The most distinctive residue of this site is a tryptophan, a large, flat aromatic side chain set in a strand on the target's surface. Around it lie three other kinds of surface: a nonpolar patch rich in valine, a strand edge ending in a phenylalanine, and a charged pair made of a glutamate and a lysine. A binder has to satisfy all of them at once. The target is a DP-EP family protein from Alteromonadaceae, and the sequence shown may be only one of its domains. The binder is an antibody Fv, made of a VH and a VL chain.

Target sequence: MTTTPPNYNYDVTVDANGAFTITPIDGAPDSPITVSVPNTTITYTLTDNTASNMVFVSPEISDDPNGDLTWQVTNNGKSIVITDSDASKEDHICVKLVAAFVSPDPQIKNDPL

Starting design, VH and VL: VH: QVQLQQSDAELVKPGASVKISCKASGYTFINLLTHWVKQKPEQGLEWIGYIFSDDDDSKYNEKFKGKATLTADKSSSTAYMQLNSLTSEDSAVYFCKMIIILYWGQGTTLTVSS VL: DIVMTQSQKFMSTSLGNRVSVTCKASQNILENVAWFQQKPGQSPKTLIYSTSLRDSGVPDRFTGSGSGTDFTLTINNVQSEDLAEYFCQQEQRSPKTFGGGTKLEIK

Modelled complex:
């Protein structure tokens, strides 16, 4: 029986103080995430409760000495996909998400939606 | 009107240490990710490392391990870089970059001269 | 370490023209490139992140493209204020290395 690599989905809210709330979607596991299937994807998506001008940027990945984890920002900055390309053994995913405002000048127009 | 303010230019002797600061003002975030970058005159940019202010998680370019030490004070929204055992090769402009706003500080010029 | 190569160190153009600044990565970095503008005597300014996403307030005449190993910053309708040096940076893997820079002159 063949298996399709799982795709775990999480909603992310970043509040006005910069605090992250990460919510598993459709039965995705609680942290820490452990994967054992090559090409497993983990998708984080910013919720509508996050300021509209906030986007994901480069995350920081720890404990990946073999370089098996890659990431890609998608959905016009509102999602980030982590891929584990070589999870033939059980891998623990250690990723710190990072988000940023893409605003030219908060004083001119500071809209946290 | 978020601003990053770095400490003033430094003129120091070889073998000394210096601590460069980078302070954010104009916003309420206490969890900052700060990257540090070196630029020598008429040369490219070198990534030194990063630090998270909330848990002091940091990572260094191997080239700068032992040279640079990154710290942060989340209560004052300030990141610090200490450079040790200075030589003329450390003379450069050093920038902080705070990721939450994708802004660069104005730079701190370090001159190491006997 | 991932090497980022900007083969054109200098470019010259006229107002209103289109120029393309290129950057090549030594290995696949997907779409994880940022572009920066640095005017003489100033700190760098973020233009593009994730290959093609503009920072707010960056004019839409700046566009980024590419994937894998080959990336391009395109400046349409070049203006006099675009006199600067342009750097790419890969963000896929630490150390987050920069290209050597491309200086743009405007006649």
């Amino acid at each position: 029986m063949t298996t399709t690599p799982p795709n775990y989905n999480y909603d992310v809210t970043v509040d006005a103080n910069g605090a992250f709330t990460i919510t598993p979607i459709d039965g995705a596991p609680d942290s820490p995430i452990t994967v054992s299937v090559p090409n497993t994807t983990i998708t984080y998506t910013l919720t509508d409760n996050t300021a509209s001008n906030m986007v994901f940027v480069s995350p920081e990945i720890s404990d990946d000495p073999n370089g098996d984890l890659t990431w890609q920002v998608t959905n016009n900055g509102k999602s980030i996909v982590i891929t584990d390309s070589d999870a033939s053994k059980e891998d623990h995913i250690c990723v710190k998400l990072v988000a940023a405002f893409v605003s030219p000048d908060p004083q001119i127009k500071n809209d946290p939606l | 009107q978020v601003q990053l303010q770095q400490s003033d230019a430094e003129l120091v002797k070889p073998g000394a240490s210096v601590k460069i600061s980078c302070k954010a003002s104009g916003y309420t975030f206490i969890n900052l990710l700060t990257h540090w970058v070196k630029q020598k005159p008429e040369q490219g940019l070198e990534w030194i490392g990063y630090i998270f202010s909330d848990d002091d998680d940091s990572k260094y370019n191997e080239k700068f391990k032992g040279k640079a030490t990154l710290t942060a004070d989340k209560s004052s929204s300030t990141a610090y870089m200490q450079l040790n055992s200075l030589t003329s090769e450390d003379s450069a402009v050093y920038f902080c970059k705070m990721i939450i706003i994708l802004y660069w500080g104005q730079g701190t010029t370090l001159t190491v001269s006997s | 370490d991932i090497v980022m190569t900007q083969s054109q160190k200098f470019m010259s153009t006229s107002l209103g023209n289109r120029v393309s600044v290129t950057c090549k990565a030594s290995q696949n970095i997907l779409e994880n490139v940022a572009w920066f503008q640095q005017k003489p005597g100033q700190s760098p300014k973020t233009l593009i992140y994730s290959t093609s996403l503009r920072d707010s307030g960056v004019p839409d005449r700046f566009t980024g493209s590419g994937s894998g190993t080959d990336f391009t910053l395109t400046i349409n309708n070049v203006q006099s204020e675009d006199l600067a040096e342009y750097f790419c940076q890969q963000e896929q893997r630490s150390p987050k290395t920069f290209g050597g820079g491309t200086k743009l002159e405007i006649k």

Residues were numbered sequentially along each chain as shown. The structures and the effects described here all came from a computational model; they are plausible predictions, not laboratory measurements.

In the starting model, VL Asn32 lay against the target's Trp71 and VL Tyr49 covered the target's Val55, Val57 and Val102. VH Phe29 and Ile100 met the target's Phe101. VH Asp55 and Asp57 formed salt bridges with the target's Lys96, while VL Lys96 formed one with the target's Glu60. This design was the first baseline.

## Trial 1: VL positions 31 and 92

Two VL substitutions were made together: glutamate 31 to asparagine and glutamine 92 to tyrosine. Glu31 had hydrogen-bonded to the target's Gln72, and Gln92 had rested on the target's Thr70. The pair came out behind in the prediction, so the baseline stayed as it was. Neither new side chain could be placed reliably by the model, so the contacts do not explain the result or show which substitution mattered more.

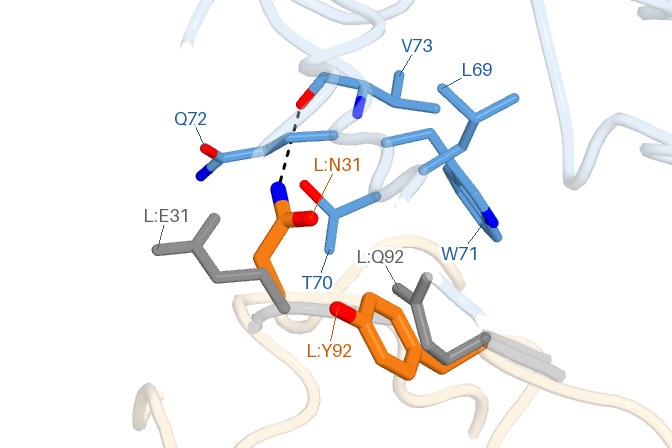
VL glutamine 92 to tyrosine and glutamate 31 to asparagine near the target's Thr70, Trp71 and Gln72, with old side chains in gray, new ones in orange and target residues in blue. Throughout, dashed lines are the polar contacts of just the one model drawn; the text follows the consensus of the predictions, so the two can differ.

## Trial 2: VH position 100 and VL position 92

This trial combined VH isoleucine 100 to glutamine with VL glutamine 92 to valine. Ile100 had paired backbone to backbone with the target's Phe101 and packed against its ring; Gln92 had touched the target's Thr70. Computed binding went up, and both substitutions were carried into the new baseline. Gln100 kept the backbone pairing and leaned on the target's Val98, while Val92 moved onto the target's Trp71. Nearby, VH Ile30 gained a backbone hydrogen bond with the target's Asn17, though VL Glu31 lost its bond to Gln72. A nonpolar valine probably suits the tryptophan better than a polar glutamine, but the trial could not divide the credit.

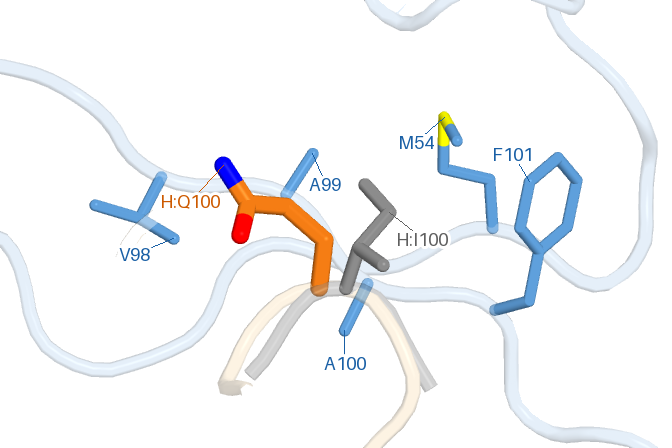
VH isoleucine 100 to glutamine beside the target's Val98 and Phe101.

## Trial 3: VL position 92

Here VL valine 92 was changed to methionine, alone. Val92 had packed against the target's Trp71. The substitution was favored by the calculation and joined the baseline. Met92 reached both Trp71 and Thr70 on the target. Elsewhere, VH Leu33 gained a contact with the target's Glu60, and the side chain of VH Lys59 gained a hydrogen bond to the backbone of the target's Ile61. The likely reason is size: methionine is nonpolar like valine but longer, so it can cover more of the surface.

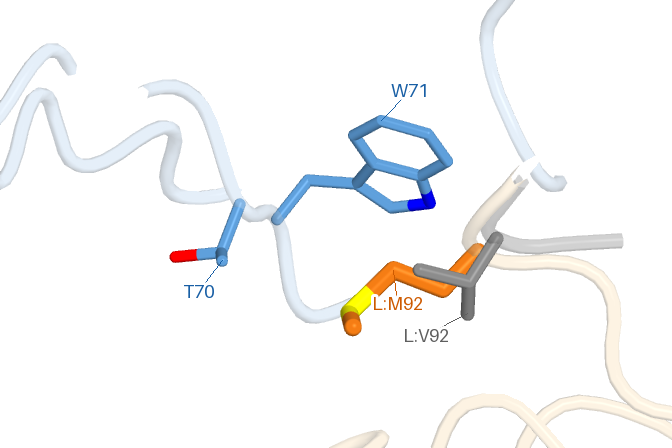
VL valine 92 to methionine against the target's Thr70 and Trp71.

## Trial 4: VH position 50 and VL position 55

VH tyrosine 50 was changed to phenylalanine and VL aspartate 55 to asparagine. Tyr50 had packed against the target's Glu60, whereas Asp55 had made only slight contact with the target's Val102. The pair was predicted to be neutral, and the baseline was kept. Phe50 still lay against Glu60 and Asn55 still grazed Val102, although VH Leu33 lost its contact with Glu60. Tyrosine and phenylalanine differ only by a hydroxyl group, and that group had no recorded bond to the target, which may be why so little changed.

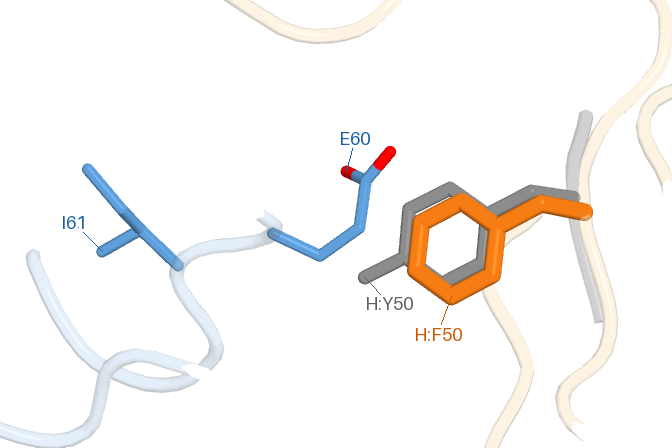
VH tyrosine 50 to phenylalanine near the target's Glu60 and Ile61.

## Trial 5: VH position 32 and VL position 49

The substitutions were VH leucine 32 to serine and VL tyrosine 49 to phenylalanine. Leu32 had no lasting contact with the target. Tyr49 sat on the valine patch, touching the target's Val55, Val57 and Val102. Together they came out ahead in the prediction, and both entered the baseline. Phe49 held the same three valines, and Ser32 remained clear of the target. Losing a polar hydroxyl at a nonpolar patch may have helped, but the gain could equally owe something to Ser32, since neither was tried alone.

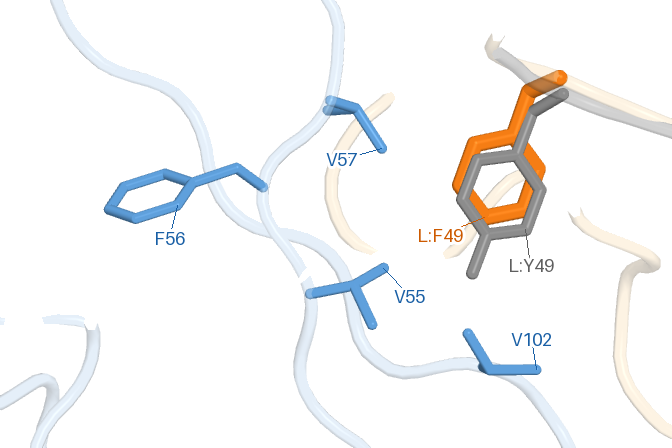
VL tyrosine 49 to phenylalanine on the target's Val55, Val57 and Val102.

## Trial 6: VH position 53 and VL position 55

VH serine 53 was changed to histidine, again alongside VL aspartate 55 to asparagine. Ser53 had no stable contact with the target, and Asp55 only brushed the target's Val102 and Ser103. Computed binding was essentially unchanged, so the baseline stood. His53 found no stable partner either, and Asn55 kept just a light touch on Val102. With so little contact at either position before or after, a flat result is unsurprising.

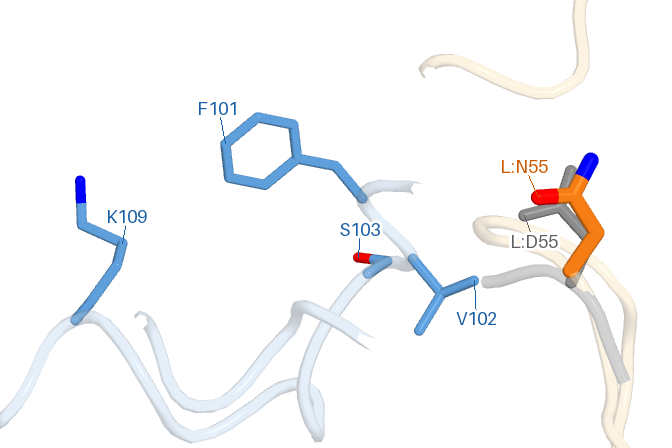
VL aspartate 55 to asparagine near the target's Val102 and Ser103.

## Trial 7: VH positions 31 and 50

VH asparagine 31 was changed to glycine, together with VH tyrosine 50 to phenylalanine. Asn31 had made a faint contact with the target's Lys96, and Tyr50 had packed against the target's Glu60. The pair was disfavored by the calculation and was not kept. Phe50 preserved the Glu60 contact, but Gly31 touched nothing, and its neighbors suffered: VH Phe29 lost the target's Phe101, and VH Ile30 lost its backbone bond to Asn17. Phenylalanine 50 had been harmless in Trial 4, so suspicion falls on glycine, which has no side chain to help hold the loop, though this trial did not isolate it.

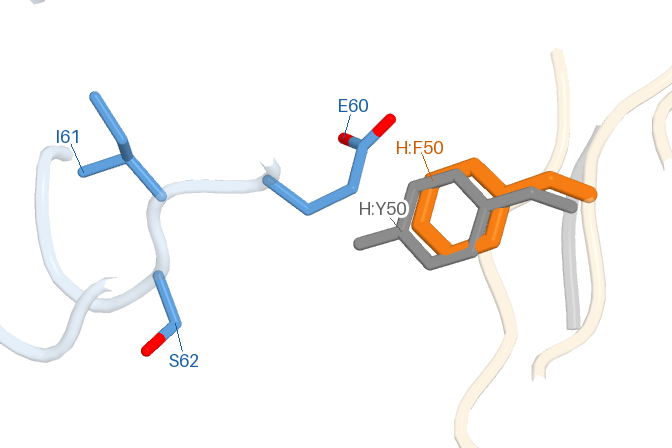
VH tyrosine 50 to phenylalanine near the target's Glu60, Ile61 and Ser62.

## Trial 8: VH positions 50 and 100

VH tyrosine 50 to phenylalanine was now combined with VH glutamine 100 to proline. Tyr50 had packed on the target's Glu60, and Gln100 had paired through its backbone with the target's Phe101. Computed binding went down sharply, leaving the baseline in place. Pro100 nevertheless kept the backbone bond and even packed on Phe101, so its own contacts do not account for the fall. The damage appeared elsewhere, where VH His35 lost its hydrogen bond to Glu60 and VH Asp57 no longer packed against the target's Lys96.

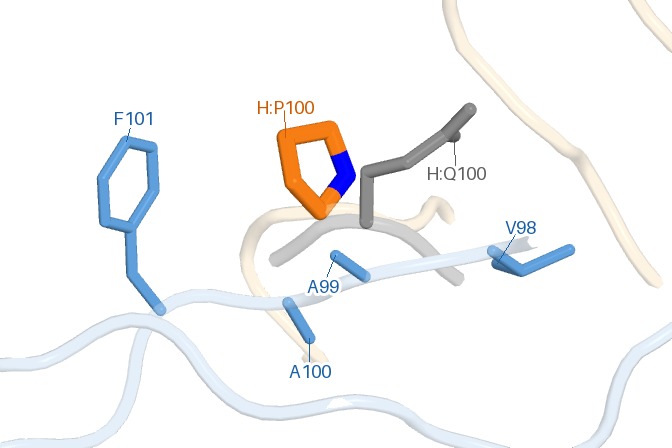
VH glutamine 100 to proline beside the target's Val98, Ala100 and Phe101.

## Trial 9: VH position 100 and VL position 55

The same VH glutamine 100 to proline was paired with VL aspartate 55 to asparagine. Before the change, Gln100 held the target's Phe101 by its backbone, and Asp55 lightly touched Val102 and Ser103. The combination was predicted to be strongly deleterious, and neither substitution was adopted. Asn55 kept its light touches and Pro100 its bond and packing, yet the whole binder shifted on the target, again without the His35 bond to Glu60. The cause is not visible at position 100 itself.

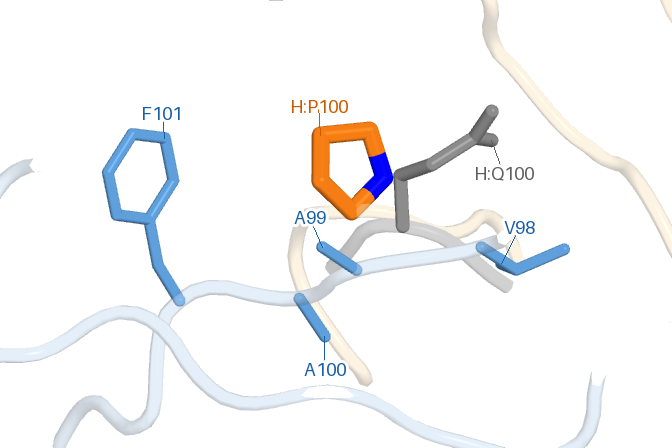
VH glutamine 100 to proline beside the target's Ala99, Ala100 and Phe101, from the trial that also changed VL position 55.

## Trial 10: VH position 100

VH glutamine 100 to proline was then tried by itself, replacing a residue whose steady contact was the backbone bond to the target's Phe101. It came out far behind in the prediction, and the baseline was unchanged. Once more the bond survived, Phe101 was packed, the binder shifted, and the contacts of Leu33 and His35 with the target's Glu60 disappeared. This trial isolated proline as sufficient for a large predicted loss. A rigid ring in place of a flexible polar side chain may have disturbed the loop, although the contacts alone cannot prove it.

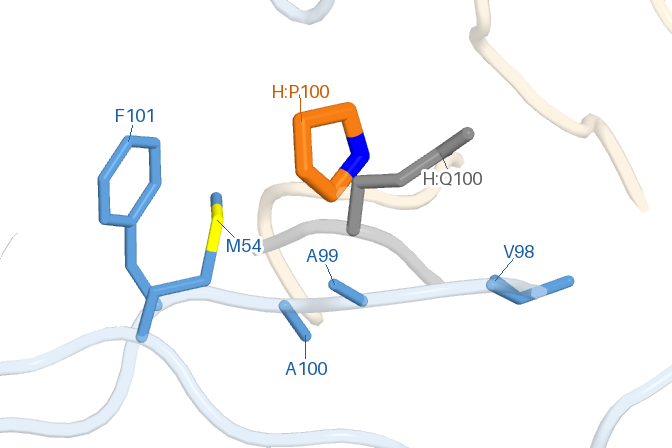
VH glutamine 100 to proline, as a single substitution, near the target's Met54, Val98 and Phe101.

## Trial 11: VL positions 32 and 91

VL asparagine 32 was changed to aspartate and VL glutamate 91 to glutamine. The side chain of Asn32 had hydrogen-bonded to the backbone of the target's Trp71 and packed on that residue; Glu91 had bonded through its own backbone to the target's Ser58. The calculation strongly disfavored the pair, and the baseline remained. Asp32 still packed on Trp71 but bonded to Ser58 instead, Gln91 made only glancing contacts, and the binder shifted. Exchanging a neutral side chain for a charged one at position 32 probably cost the tryptophan bond, but the share of each substitution is unknown.

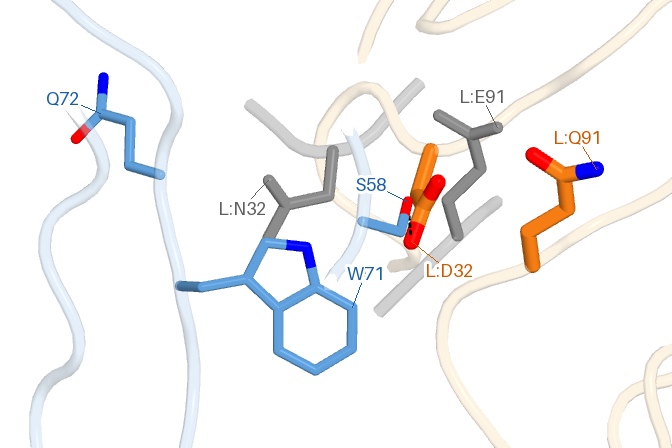
VL asparagine 32 to aspartate and glutamate 91 to glutamine near the target's Ser58 and Trp71.

## Trial 12: VH positions 27 and 29

VH tyrosine 27 became aspartate and VH phenylalanine 29 became isoleucine. Tyr27 had hydrogen-bonded through its side chain to the backbone of the target's Ala16 and packed on the target's Phe101. Phe29 had covered the target's Gly18, Met54 and Phe101. Computed binding went down, and the baseline was retained. Neither new residue kept a stable contact, the binder shifted, and VH Ile30 lost its bond to Asn17. Removing two aromatic side chains from a largely nonpolar surface is the likely reason.

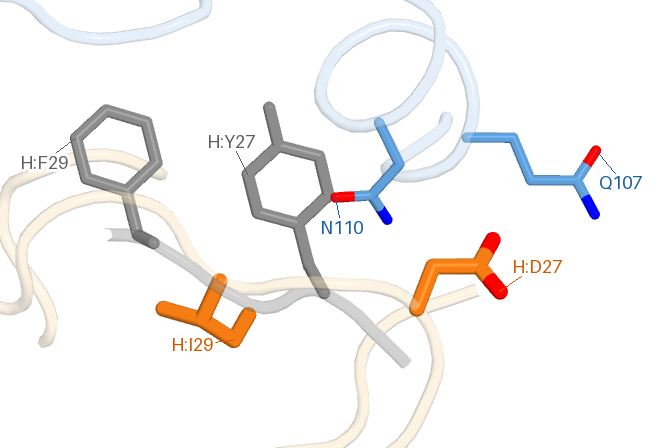
VH phenylalanine 29 to isoleucine and tyrosine 27 to aspartate, with the old binder laid onto the new pose and the target's Gln107 and Asn110 drawn.

## Trial 13: VH positions 52 and 103

This trial changed VH phenylalanine 52 to glutamate and VH tyrosine 103 to glutamine. Phe52 had packed across the target's Glu60, Lys96 and Val98, while Tyr103 had only skimmed the target's Ile108. The pair was predicted to be deleterious and was set aside. Glu52 did form a salt bridge with Lys96, but its packing on Val98 and Glu60 was gone, and Gln103 touched nothing. One more negative charge near Glu60, in place of a broad nonpolar ring, probably outweighed the new salt bridge.

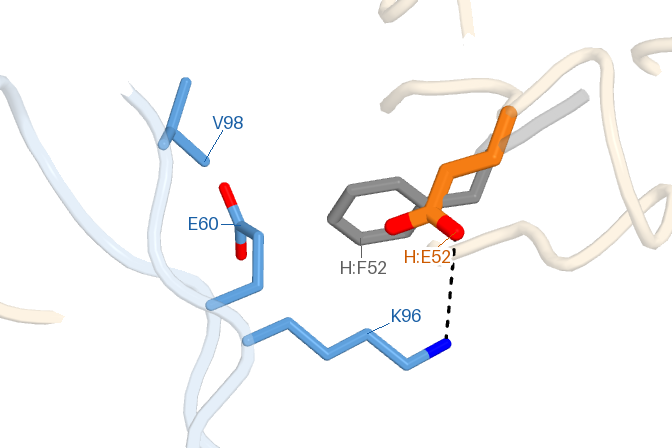
VH phenylalanine 52 to glutamate among the target's Glu60, Lys96 and Val98.

## Trial 14: VH position 33

VH leucine 33 was changed to valine on its own. Leu33 had packed against the target's Glu60 and Val98. The substitution came out behind in the prediction, and leucine stayed in the baseline. Val33 still met Val98 but no longer reached Glu60, and VH Asp57 lost its packing on the target's Lys96. Valine's smaller side chain probably filled the space less well. Losing the Glu60 contact cannot be the whole story, because it also vanished in Trials 4 and 6 without a predicted penalty.

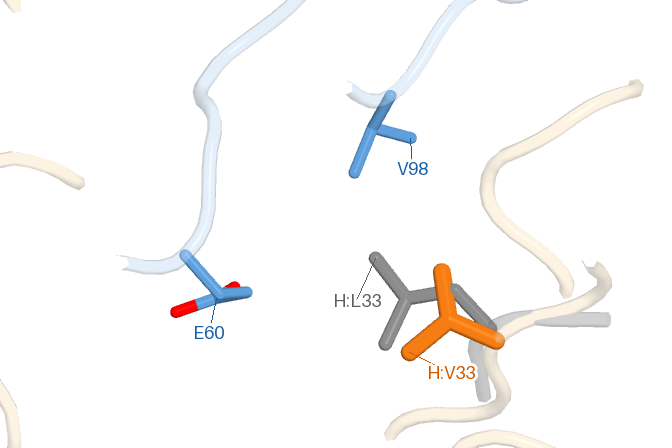
VH leucine 33 to valine near the target's Glu60 and Val98.

## Trial 15: VH position 100 and VL position 55

VH glutamine 100 was changed to methionine, with VL aspartate 55 to asparagine. Gln100 had contributed its backbone bond to the target's Phe101, and Asp55 light touches on Val102 and Ser103. The calculation disfavored the pair, so the baseline was not altered. Met100 kept the bond and added packing on Gly18 and Phe101, but VH Phe29 lost its own contact with Phe101. The bulkier nonpolar side chain may have competed with Phe29 for that ring.

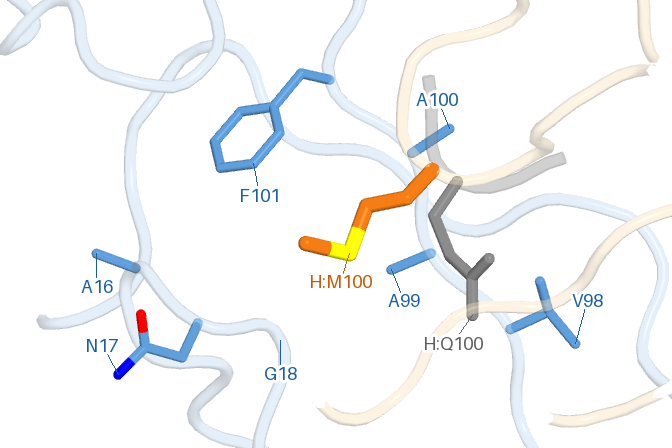
VH glutamine 100 to methionine near the target's Gly18, Val98 and Phe101.

## Trial 16: VL positions 55 and 56

VL aspartate 55 was changed to glutamate and VL serine 56 to glycine. Asp55 had made slight contact with the target's Val102 and Ser103. Ser56 had packed on Val102, Ser103 and Pro104, and had bonded to Ser103 through both its backbone and its side chain. The predicted effect was neutral, and the baseline was kept. Gly56 retained only the backbone pairing, while the side chain of Glu55 made a new hydrogen bond to the backbone of Ser103. The longer glutamate may have made up for what serine gave away.

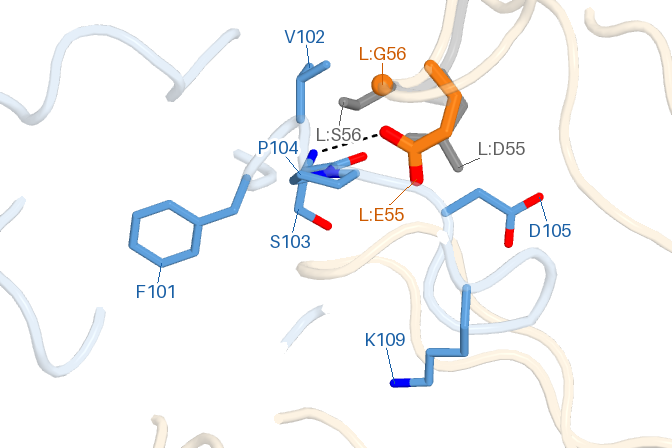
VL serine 56 to glycine and aspartate 55 to glutamate near the target's Val102, Ser103 and Pro104.

## Trial 17: VL position 92

VL methionine 92 was changed to tryptophan, alone. Met92 had packed on the target's Thr70 and Trp71. Computed binding went down by a large margin, and methionine stayed. Trp92 touched the same two residues, but VL Asn32 lost its side-chain hydrogen bond to the backbone of Trp71, and VH Leu33 lost the target's Glu60. The new side chain was probably too bulky to fit without disturbing its neighbors.

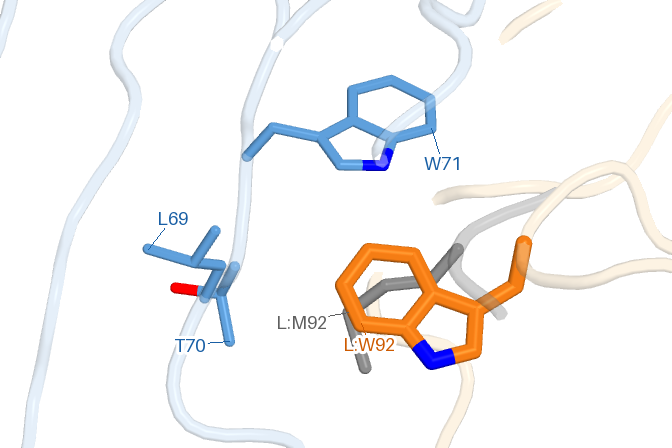
VL methionine 92 to tryptophan against the target's Thr70 and Trp71.

## Trial 18: VH position 100 and VL position 55

VH glutamine 100 was changed to glutamate and VL aspartate 55 to valine. As before, Gln100 offered its backbone bond to the target's Phe101, and Asp55 lightly touched Val102 and Ser103. The pair was predicted to be deleterious, and the baseline held. The backbone bond persisted, Val55 only grazed Val102, and VL Glu31 lost its packing on the target's Gln72. A negative charge beside a mostly nonpolar strand may be unwelcome, but the contacts changed little and the two substitutions were not separated.

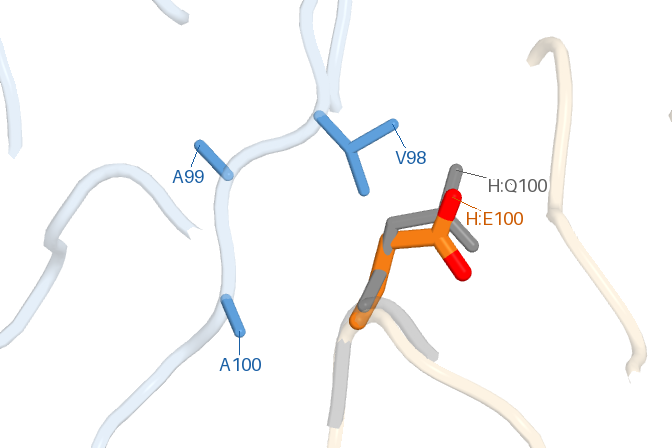
VH glutamine 100 to glutamate near the target's Val98, Ala99 and Ala100.

## The overall best

The best design was the baseline set in Trial 5. It differed from the start by leucine 32 to serine and isoleucine 100 to glutamine in VH, and by tyrosine 49 to phenylalanine and glutamine 92 to methionine in VL. It came out far ahead of the start in the prediction, with a confidently modelled interface.

Final design, VH and VL: VH: QVQLQQSDAELVKPGASVKISCKASGYTFINSLTHWVKQKPEQGLEWIGYIFSDDDDSKYNEKFKGKATLTADKSSSTAYMQLNSLTSEDSAVYFCKMIQILYWGQGTTLTVSS VL: DIVMTQSQKFMSTSLGNRVSVTCKASQNILENVAWFQQKPGQSPKTLIFSTSLRDSGVPDRFTGSGSGTDFTLTINNVQSEDLAEYFCQQEMRSPKTFGGGTKLEIK

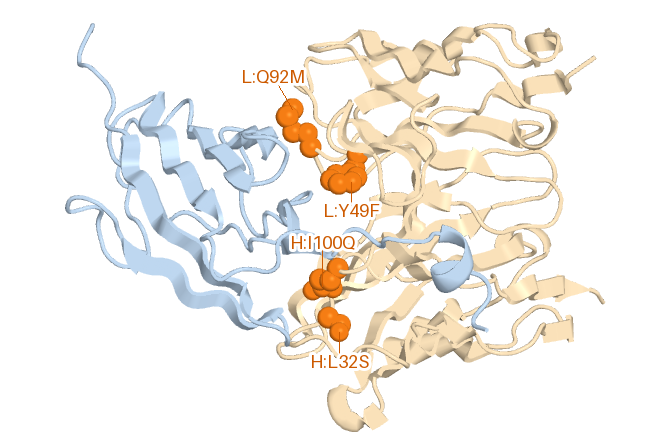
The whole final complex, with the target in pale blue, the binder in pale orange and the side chains that differ from the start as orange spheres.

## What this target wants from a binder

Around the target's Trp71, the predictions favored a nonpolar side chain of moderate size at VL position 92. Methionine improved on valine, and tryptophan was much worse, each tested alone. Tyrosine also fared badly there, but only in company with another change. VL Asn32 and Glu91 are best left as they are, since changing both was strongly disfavored.

On the valine patch, phenylalanine at VL position 49 is a reasonable choice, although its gain arrived together with VH Ser32. Facing the target's Phe101, Gly18 and Met54, the predictions favored keeping the aromatic pair VH Tyr27 and Phe29, which were lost only together.

VH position 100 favored glutamine. Proline was strongly disfavored even alone, while methionine and glutamate lost ground in paired trials. The backbone bond to Phe101 survived every one of these changes, so keeping that bond is not enough.

Near the target's Glu60, Lys96 and Val98, VH position 33 favored leucine over the smaller valine. At VH position 52, a broad nonpolar ring looked better than a negative charge, with some doubt because position 103 changed too. The salt bridges from VH Asp55 and Asp57 to the target's Lys96, and from VL Lys96 to the target's Glu60, suit the charges there, but those residues were never varied.

Some positions looked forgiving. VH position 50 accepted phenylalanine in one neutral pair, and VL position 55 accepted asparagine in two. What the predictions advise against is proline in the VH loop that meets Phe101, excess bulk over Trp71, and judging a substitution only by the contacts it makes itself.